# Fitting a helical minibinder to a DUF4440 protein

How do you grip a surface where aromatic rings lie among charged and polar side chains? Covering the rings excludes water, but any polar group buried along with them needs a new partner. That is the problem posed by this site on a DUF4440 domain-containing protein from the Bacteroidota/Chlorobiota group.

Target sequence: MKVFYGSILSFLLTLSSVTYGQQANEEDVGSIDGIITALYDVISGPAGQRDWDRFSSLYKEGANMGTISKAEDGSLRYVSLTPDQYIDRNDEYFKENGFWEEEIGREVFQFGEMATVQTAYKIRSAEDGEVTRRGVNSVQLVYDQNRWWIINIIWNNEREDNSIPEWLLRDTL

Starting binder, 71 residues: ELSKEDQQAIKRMEAFAKKMEKSFEENGDLDKVADSMFQALQSIPADEDTYKEIQKRLMAVLSEFKEKQKQ

A model of the two together, with the target as the first chain:
């Protein structure tokens, strides 16, 4: 009789996976702190397969991802991606290379069911390696359907002419 | 068939690959080279087929650097 109930629990977990892309961990989406933590954690690790189901679960349908980069001629460019395009572009890189993105500061601007989060990061290609890059994620969140969702994220890398402001780093000092 | 935009993206990535090689020869810092390649890949506005071709080329260069560092 005891083994019989264990089988029922496994079946329910399998049914949850059938709702692919909408099933999220409560720890990831139950709070602003949870979803920002998951944002970094889901893409961090040694060379290998990332949990793209967990990644996708953080983003509301229609969410935008984007970044600003500097071209060789010094001009700035904005590139926009869907979460699915982010996966398609980065899956092979992460399979062959380590990548760790760690938060080094955060400010949250919440008004009820909406929030803007400025969160600074540092990046390593090896777990015990040197920091190769820093920057800031600008994240917009909504609380809807009893959970938090990312609806927009734009990131910009730190440059010599654009330093991360000290007010964003206070909690890590 | 490649668009003019895609042809320019490939040329920029070829120039970037030469910079990666020079940086690796001068510093031997594979982590910085890998991160620079990752950043360059994030900024490509080309269509997905051209993106994949550029990625394949840069990943091959990075793989060569990894082999050289082990020697």
């Amino acid at each position: 009789m005891k083994v019989f109930y264990g089988s029922i629990l496994s079946f329910l977990l399998t049914l949850s996976s059938v709702t692919y892309g909408q099933q999220a961990n409560e720890e990831d989406v139950g709070s602003i702190d949870g979803i920002i933590t998951a944002l970094y954690d889901v893409i961090s690790g040694p060379a290998g397969q990332r949990d793209w189901d967990r990644f996708s679960s953080l983003y509301k349908e229609g969410a935008n991802m984007g970044t600003i980069s500097k071209a060789e001629d010094g001009s700035l460019r904005y590139v926009s991606l869907t979460p699915d395009q982010y996966i398609d572009r980065n899956d092979e890189y992460f399979k062959e290379n380590g990548f760790w993105e760690e938060e080094i500061g955060r400010e949250v601007f919440q008004f009820g069911e909406m929030a803007t989060v400025q969160t600074a990061y540092k990046i390593r290609s090896a777990e015990d390696g040197e920091v190769t890059r820093r920057g800031v994620n600008s994240v917009q969140l909504v609380y809807d359907q009893n959970r938090w969702w990312i609806i927009n994220i734009i990131w910009n890398n730190e440059r010599e002419d654009n330093s991360i402001p000290e007010w964003l780093l206070r909690d890590t000092l | 068939e490649l668009s003019k935009e895609d042809q320019q993206a490939i040329k920029r990535m070829e120039a970037f690959a030469k910079k990666m090689e020079k940086s690796f020869e001068e510093n031997g810092d594979l982590d910085k080279v890998a991160d620079s390649m990752f950043q360059a890949l994030q900024s490509i506005p080309a269509d997905e087929d051209t993106y994949k071709e550029i990625q394949k080329r840069l990943m091959a260069v990075l793989s060569e650097f990894k082999e050289k560092q082990k020697q």

All structures here are computed, and each mutation's effect is inferred from the modelled interface rather than measured. Every candidate is compared with the working design, the best version so far.

## Along the target's helix and neighboring strands

Does L62A, in the binder's helix 3, damage the interface?

Prediction: Yes, binding likely suffers badly. L62 only grazes the target's N97, yet with alanine the model cannot place the binder reliably. That faint contact hardly explains the loss, so leucine may instead support the binder's own fold. It stays.

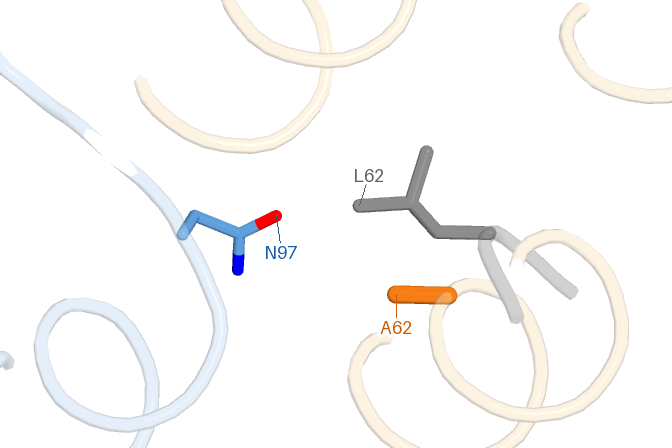
L62A near the target's N97, with the old side chain in gray, the new one in orange and target residues in blue. These views use one predicted model apiece and draw its polar contacts as dashes; some don't hold up in repeat predictions, and the text doesn't count them.

Would you expect F38H, in helix 2, to help the binder engage?

Prediction: Yes, it should help greatly. F38 rests against the target's N90, Y93, F94 and F99. Histidine keeps the three aromatic neighbors and hydrogen-bonds to N90, while the binder's E5 gains a salt bridge to the target's R77. A ring with polar nitrogens plausibly suits this partly polar pocket. F38H enters the working design.

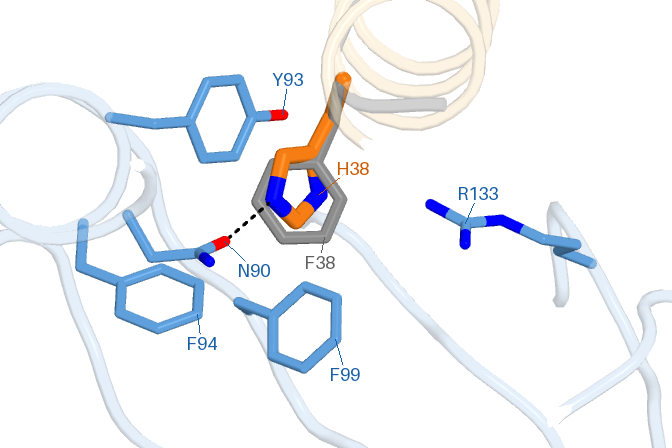
F38H among the target's N90, Y93, F94, F99 and R133.

Would the binder bind better or worse after Q39N, one position along?

Prediction: Neither, it should be similar. Q39 lies against the target's R133 and N157. The shorter asparagine still meets R133 and hydrogen-bonds to N157, so either amide seems to serve. Q39 remains.

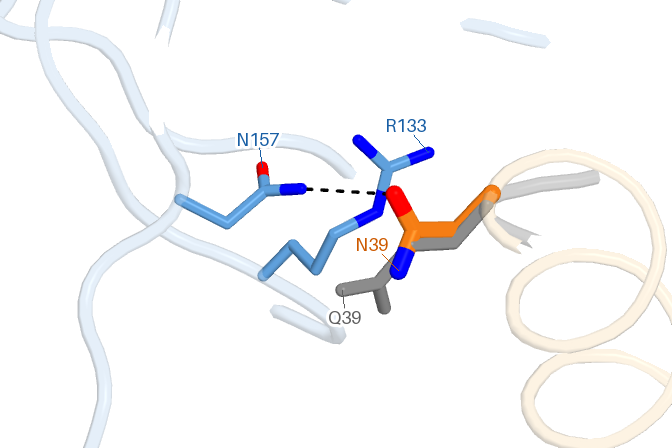
Q39N beside the target's R133 and N157.

Suppose someone swaps in M59R on helix 3. Is that an upgrade?

Prediction: No, a large downgrade. M59 nestles against the target's E92, Y93 and E96. Arginine forms salt bridges with both glutamates but leaves Y93, and the binder's E5, K19 and E48 lose their own bridges. Exposed charge pairs appear to be a poor trade for methionine's nonpolar cover of the ring.

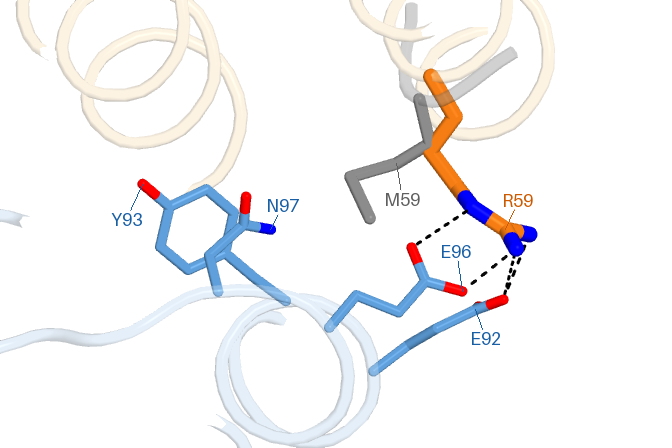
M59R with the target's E92, Y93, E96 and N97.

## The ends of helix 2 and the adjoining loop

Which way does S43G, at the end of helix 2, move binding?

Prediction: No real change in either direction. S43 touches and hydrogen-bonds to the target's S69, and glycine bonds to the same residue through its backbone. The hydroxyl looks dispensable, but with no gain the working design keeps serine.

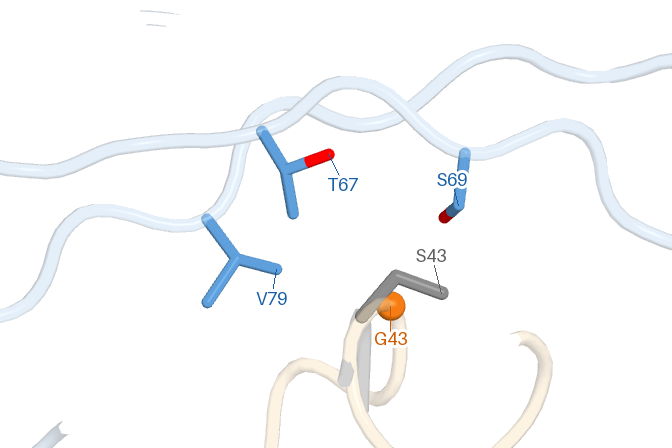
S43G near the target's T67, S69 and V79.

Does K32Q, early in helix 2, harm the interface?

Prediction: No, binding likely holds. Lysine just brushes the target's T132, and glutamine settles more closely against it. Neither the charge nor the closer fit seems to matter much, and K32 stays.

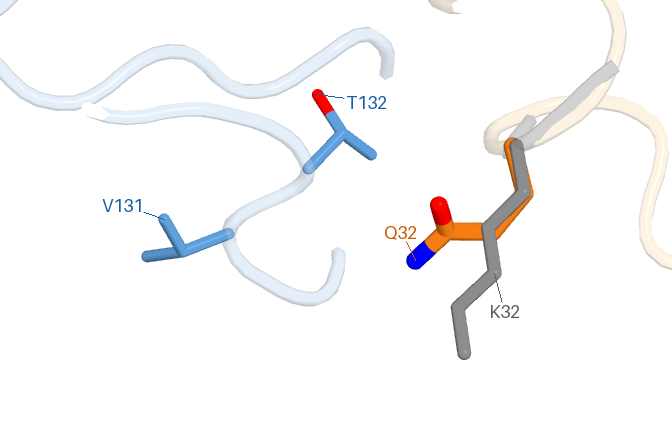
K32Q next to the target's V131 and T132.

Should E48W, at the start of helix 3, help engagement?

Prediction: No, it should hinder it. E48 forms a salt bridge with the target's R89, whereas tryptophan makes only glancing contact with the target's R77. The binder's L41 and Q42 gain backbone bonds to R89 and its K52 pairs with the target's D88, but A46 lets go of R89 and M37 leaves Y93. The rearrangement apparently fails to repay these losses.

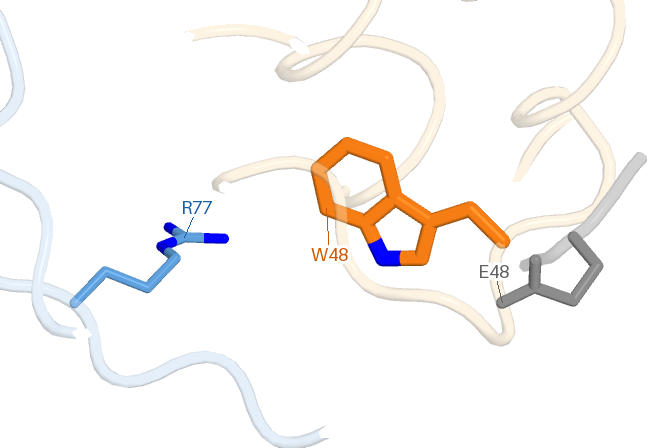
E48W near the target's R77, with the old binder laid onto the new pose.

Is binding better or worse after A46W, in the loop between helices 2 and 3?

Prediction: Much worse, apparently. A46 hydrogen-bonds to the target's R89 through its backbone, and the tryptophan variant yields no trustworthy arrangement of the complex. The bulky ring may disturb the loop's shape.

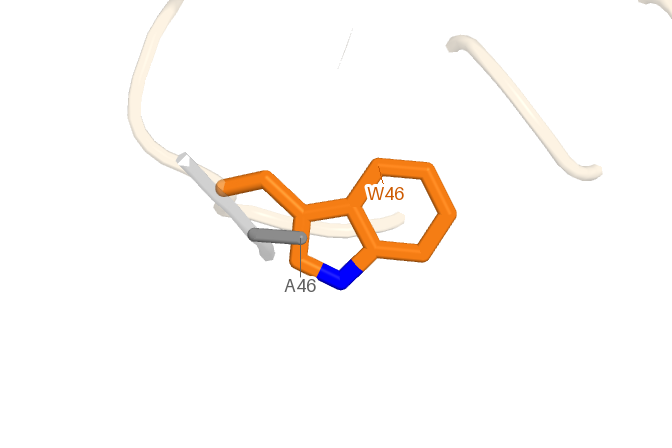
A46W, with no target residue close enough to draw.

Would swapping in S43R be an upgrade?

Prediction: No, a downgrade. Arginine still touches the target's S69 but loses the hydrogen bond that both serine and glycine make. A long, positive side chain probably fits poorly against this strand, with the target's R77 nearby.

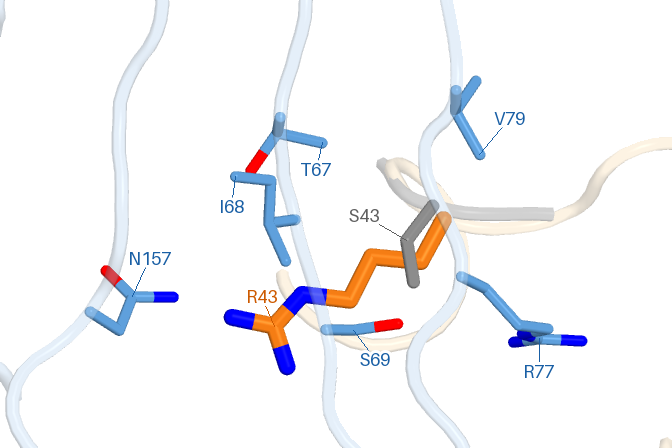
S43R beside the target's T67, S69, R77 and V79.

## The faces of helices 1 and 2

In which direction does A34N, in helix 2, shift binding?

Prediction: Sharply downward. A34 makes a backbone hydrogen bond to the target's Y93. Asparagine keeps it, adds a side-chain bond and presses against Y93 and N97. The added contacts do not explain the decline, though a larger residue may crowd a close approach.

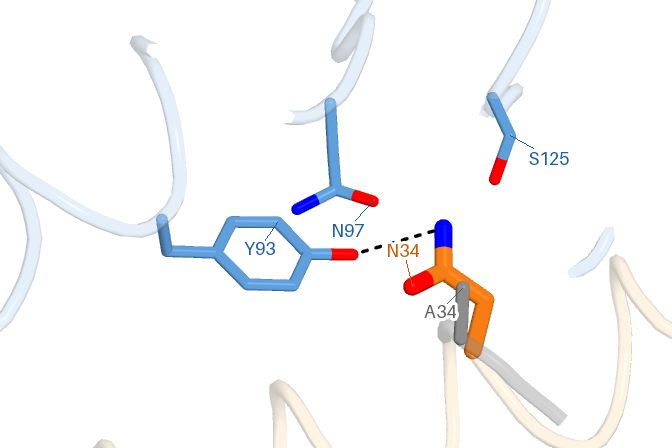
A34N with the target's Y93, N97 and S125.

Does R12E, in helix 1, damage the interface?

Prediction: No, it likely benefits binding. R12 sits near the target's like-charged R77 in the starting model and has no lasting contact in the working design. Glutamate forms a salt bridge with R77, taking over from the binder's E5. Turning possible repulsion into attraction is the likely reason, and R12E joins F38H in the working design.

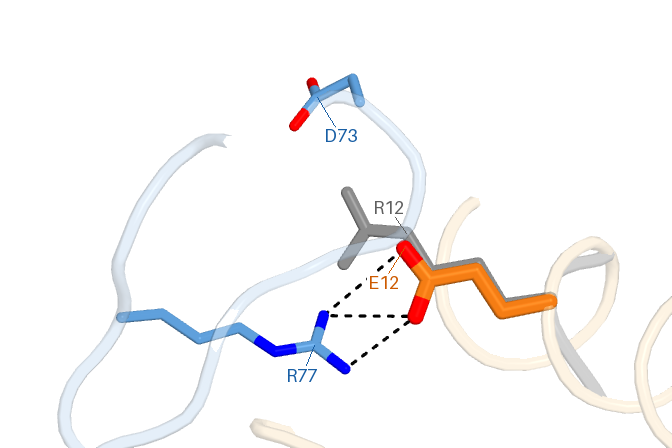
R12E near the target's D73 and R77.

Would you expect Q42M, late in helix 2, to help?

Prediction: No, engagement should weaken. Q42 lightly contacts several target residues, including Y86, R89, N90 and W155. Methionine fits more snugly against those four, and the backbone at binder positions 41 and 42 bonds to R89. However, the binder's A46 and E48 lose R89, and its S43 loses the bond to S69. Tighter local packing seems to cost the neighboring polar links.

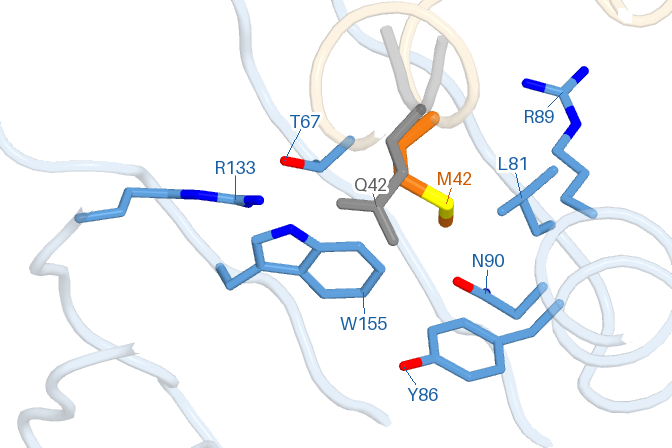
Q42M among the target's Y86, R89, N90, R133 and W155.

Would the binder fare better or worse with A34P?

Prediction: Far worse, apparently. The backbone bond to the target's Y93 survives, but the binder's M37 slips off that ring and its D31 no longer rests against the target's S125. Proline lacks the amide hydrogen a helix normally uses, so it may distort this stretch.

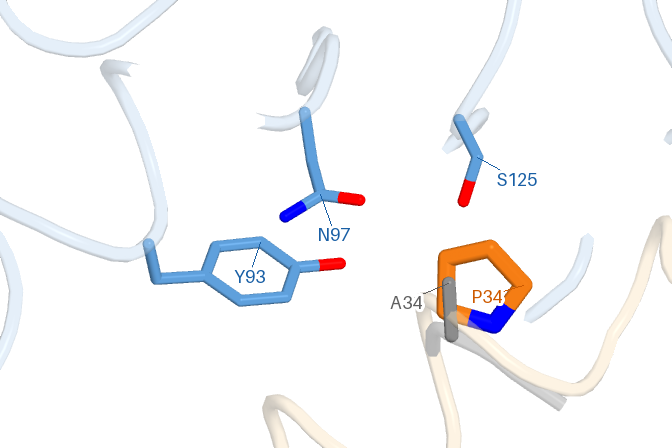
A34P near the target's Y93, N97 and S125.

Suppose the swap is A34L. Is that an upgrade?

Prediction: No, a steep downgrade. Leucine keeps the bond to Y93 and reaches the target's S125. The binder's Y51 gains a bond to R89's backbone, but M37, Q39 and S43 lose contacts, and E48 approaches the target's like-charged D88. Polar, cyclic and greasy replacements all fare badly, suggesting that the space suits something as small as alanine.

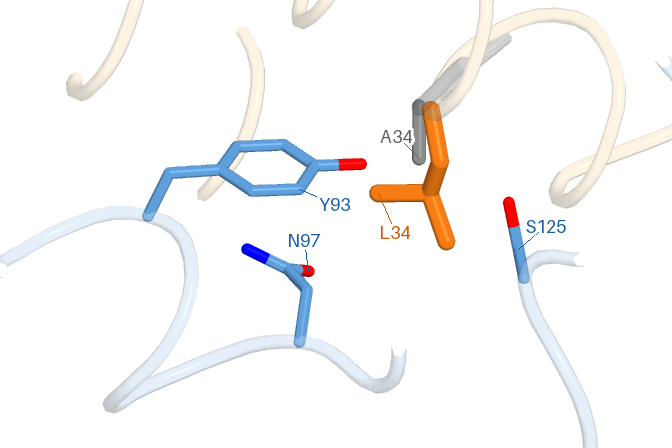
A34L beside the target's Y93, N97 and S125.

## The loop and the helix leading into it

Which way does the loop mutation I44V move binding?

Prediction: Neither up nor down. Both residues hydrogen-bond to the target's R89 through the backbone, which needs no particular side chain. The binder's Y51 gains a bond to R89's backbone while its P45 loses touch with the target's V79. I44 stays.

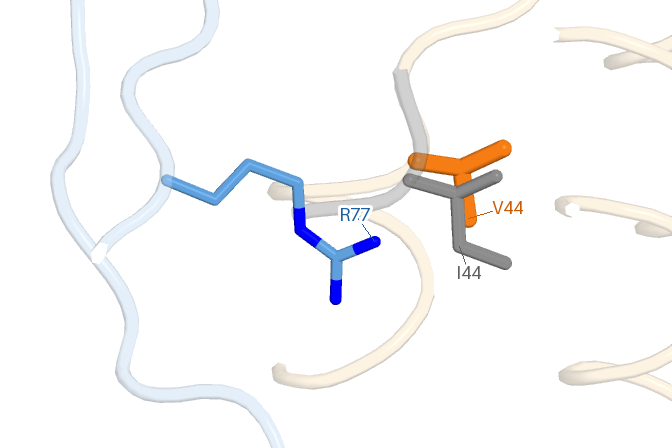
I44V near the target's R77.

With R12E now in place, does A46W damage the interface?

Prediction: Yes, binding likely suffers severely. This time the model keeps the backbone bond to the target's R89, but tryptophan adds no contact of its own. The contacts leave the drop unexplained, though a strained loop would fit both attempts.

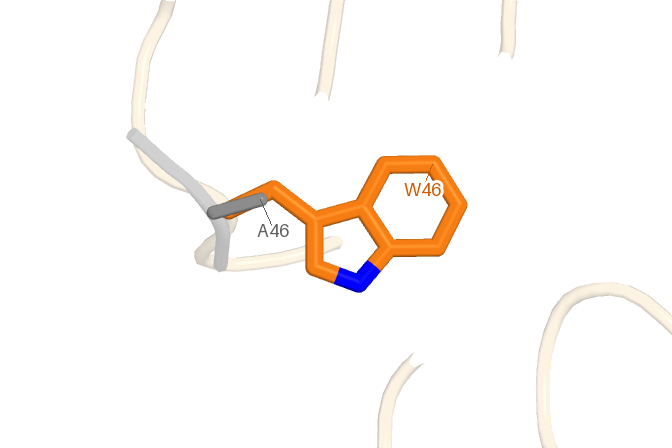
A46W in the binder carrying R12E, with no target residue near enough to show.

On that same background, would you expect S43G to help?

Prediction: Yes, it should help. Here S43 bonds to the target's S69 through its side chain and to R77 through its backbone. Glycine reaches both with backbone alone, although the binder's I44 loses its bond to R89. Shedding the side chain may ease the approach to the strands. The same mutation is neutral before R12E, so the benefit seems to depend on context. S43G is carried forward.

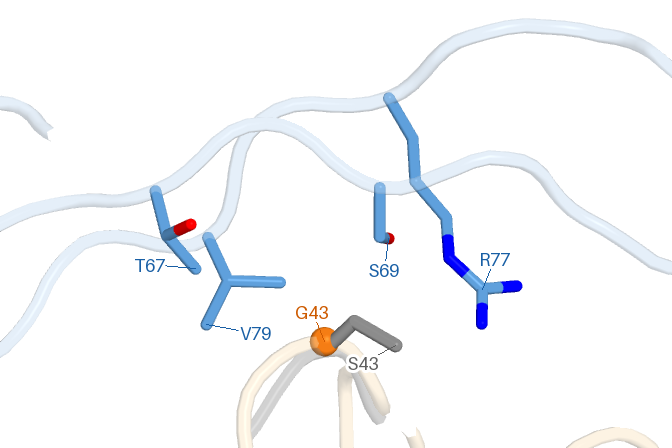
S43G with the target's T67, S69, R77 and V79.

Does the updated working design bind better or worse after K32Q?

Prediction: Neither, it should be much the same. Glutamine again turns a faint touch on the target's T132 into closer contact. The binder's I44 regains its bond to R89 while H38 loses one to the target's R133. K32 remains.

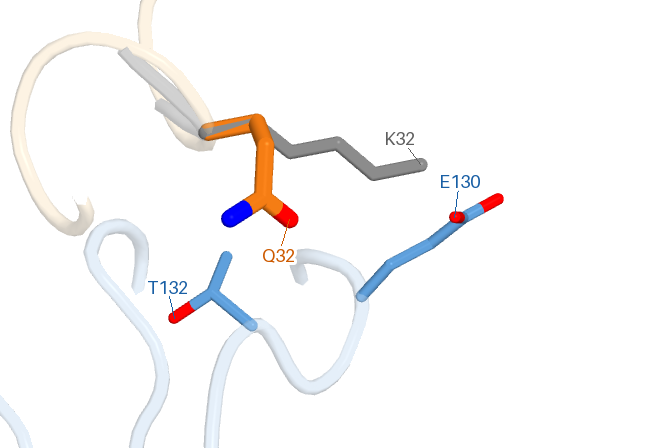
K32Q near the target's E130 and T132.

## What the target wants from a binder

The best design carries R12E/F38H/S43G. Its modelled interface is confident, and it is predicted to bind far better than the starting binder.

Final sequence: ELSKEDQQAIKEMEAFAKKMEKSFEENGDLDKVADSMHQALQGIPADEDTYKEIQKRLMAVLSEFKEKQKQ

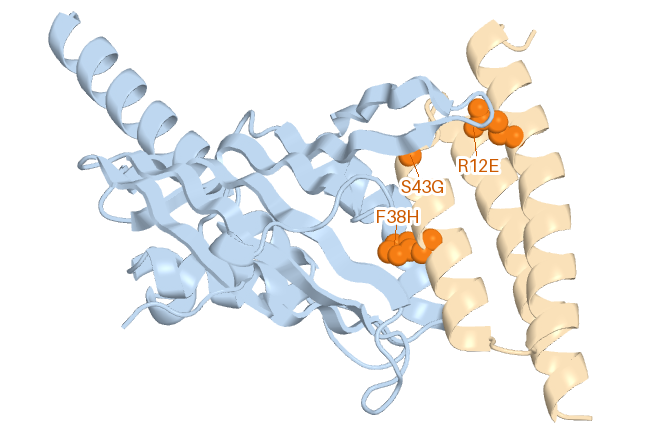
The final complex, with the target in pale blue, the binder in pale orange and the side chains that differ from the start as orange spheres.

The predictions favor a polar ring at binder position 38, where histidine meets the target's Y93, F94 and F99 while hydrogen-bonding to N90 and R133. Around it, they favor a small alanine at 34 and methionine at 59, which shares Y93 with the binder's M37. Leucine at 62 appears important despite its minimal contact.

Toward the edges, they favor acidic residues facing the target's arginines: E12 opposite R77 and E48 opposite R89. The binder's D35 likewise pairs with R133, though that position is untested. Glutamine is preferred to methionine at 42, and compact residues suit 43 and 46, where the backbone makes the hydrogen bonds. Positions 32, 39 and 44 tolerate the modest swaps tried.

The changes to avoid, on these predictions, are bulk or proline at 34, tryptophan at 46 or 48, arginine at 12, 43 or 59, and trimming L62 to alanine. Extra contacts at one position count for little when they seem to unsettle the rest of the interface.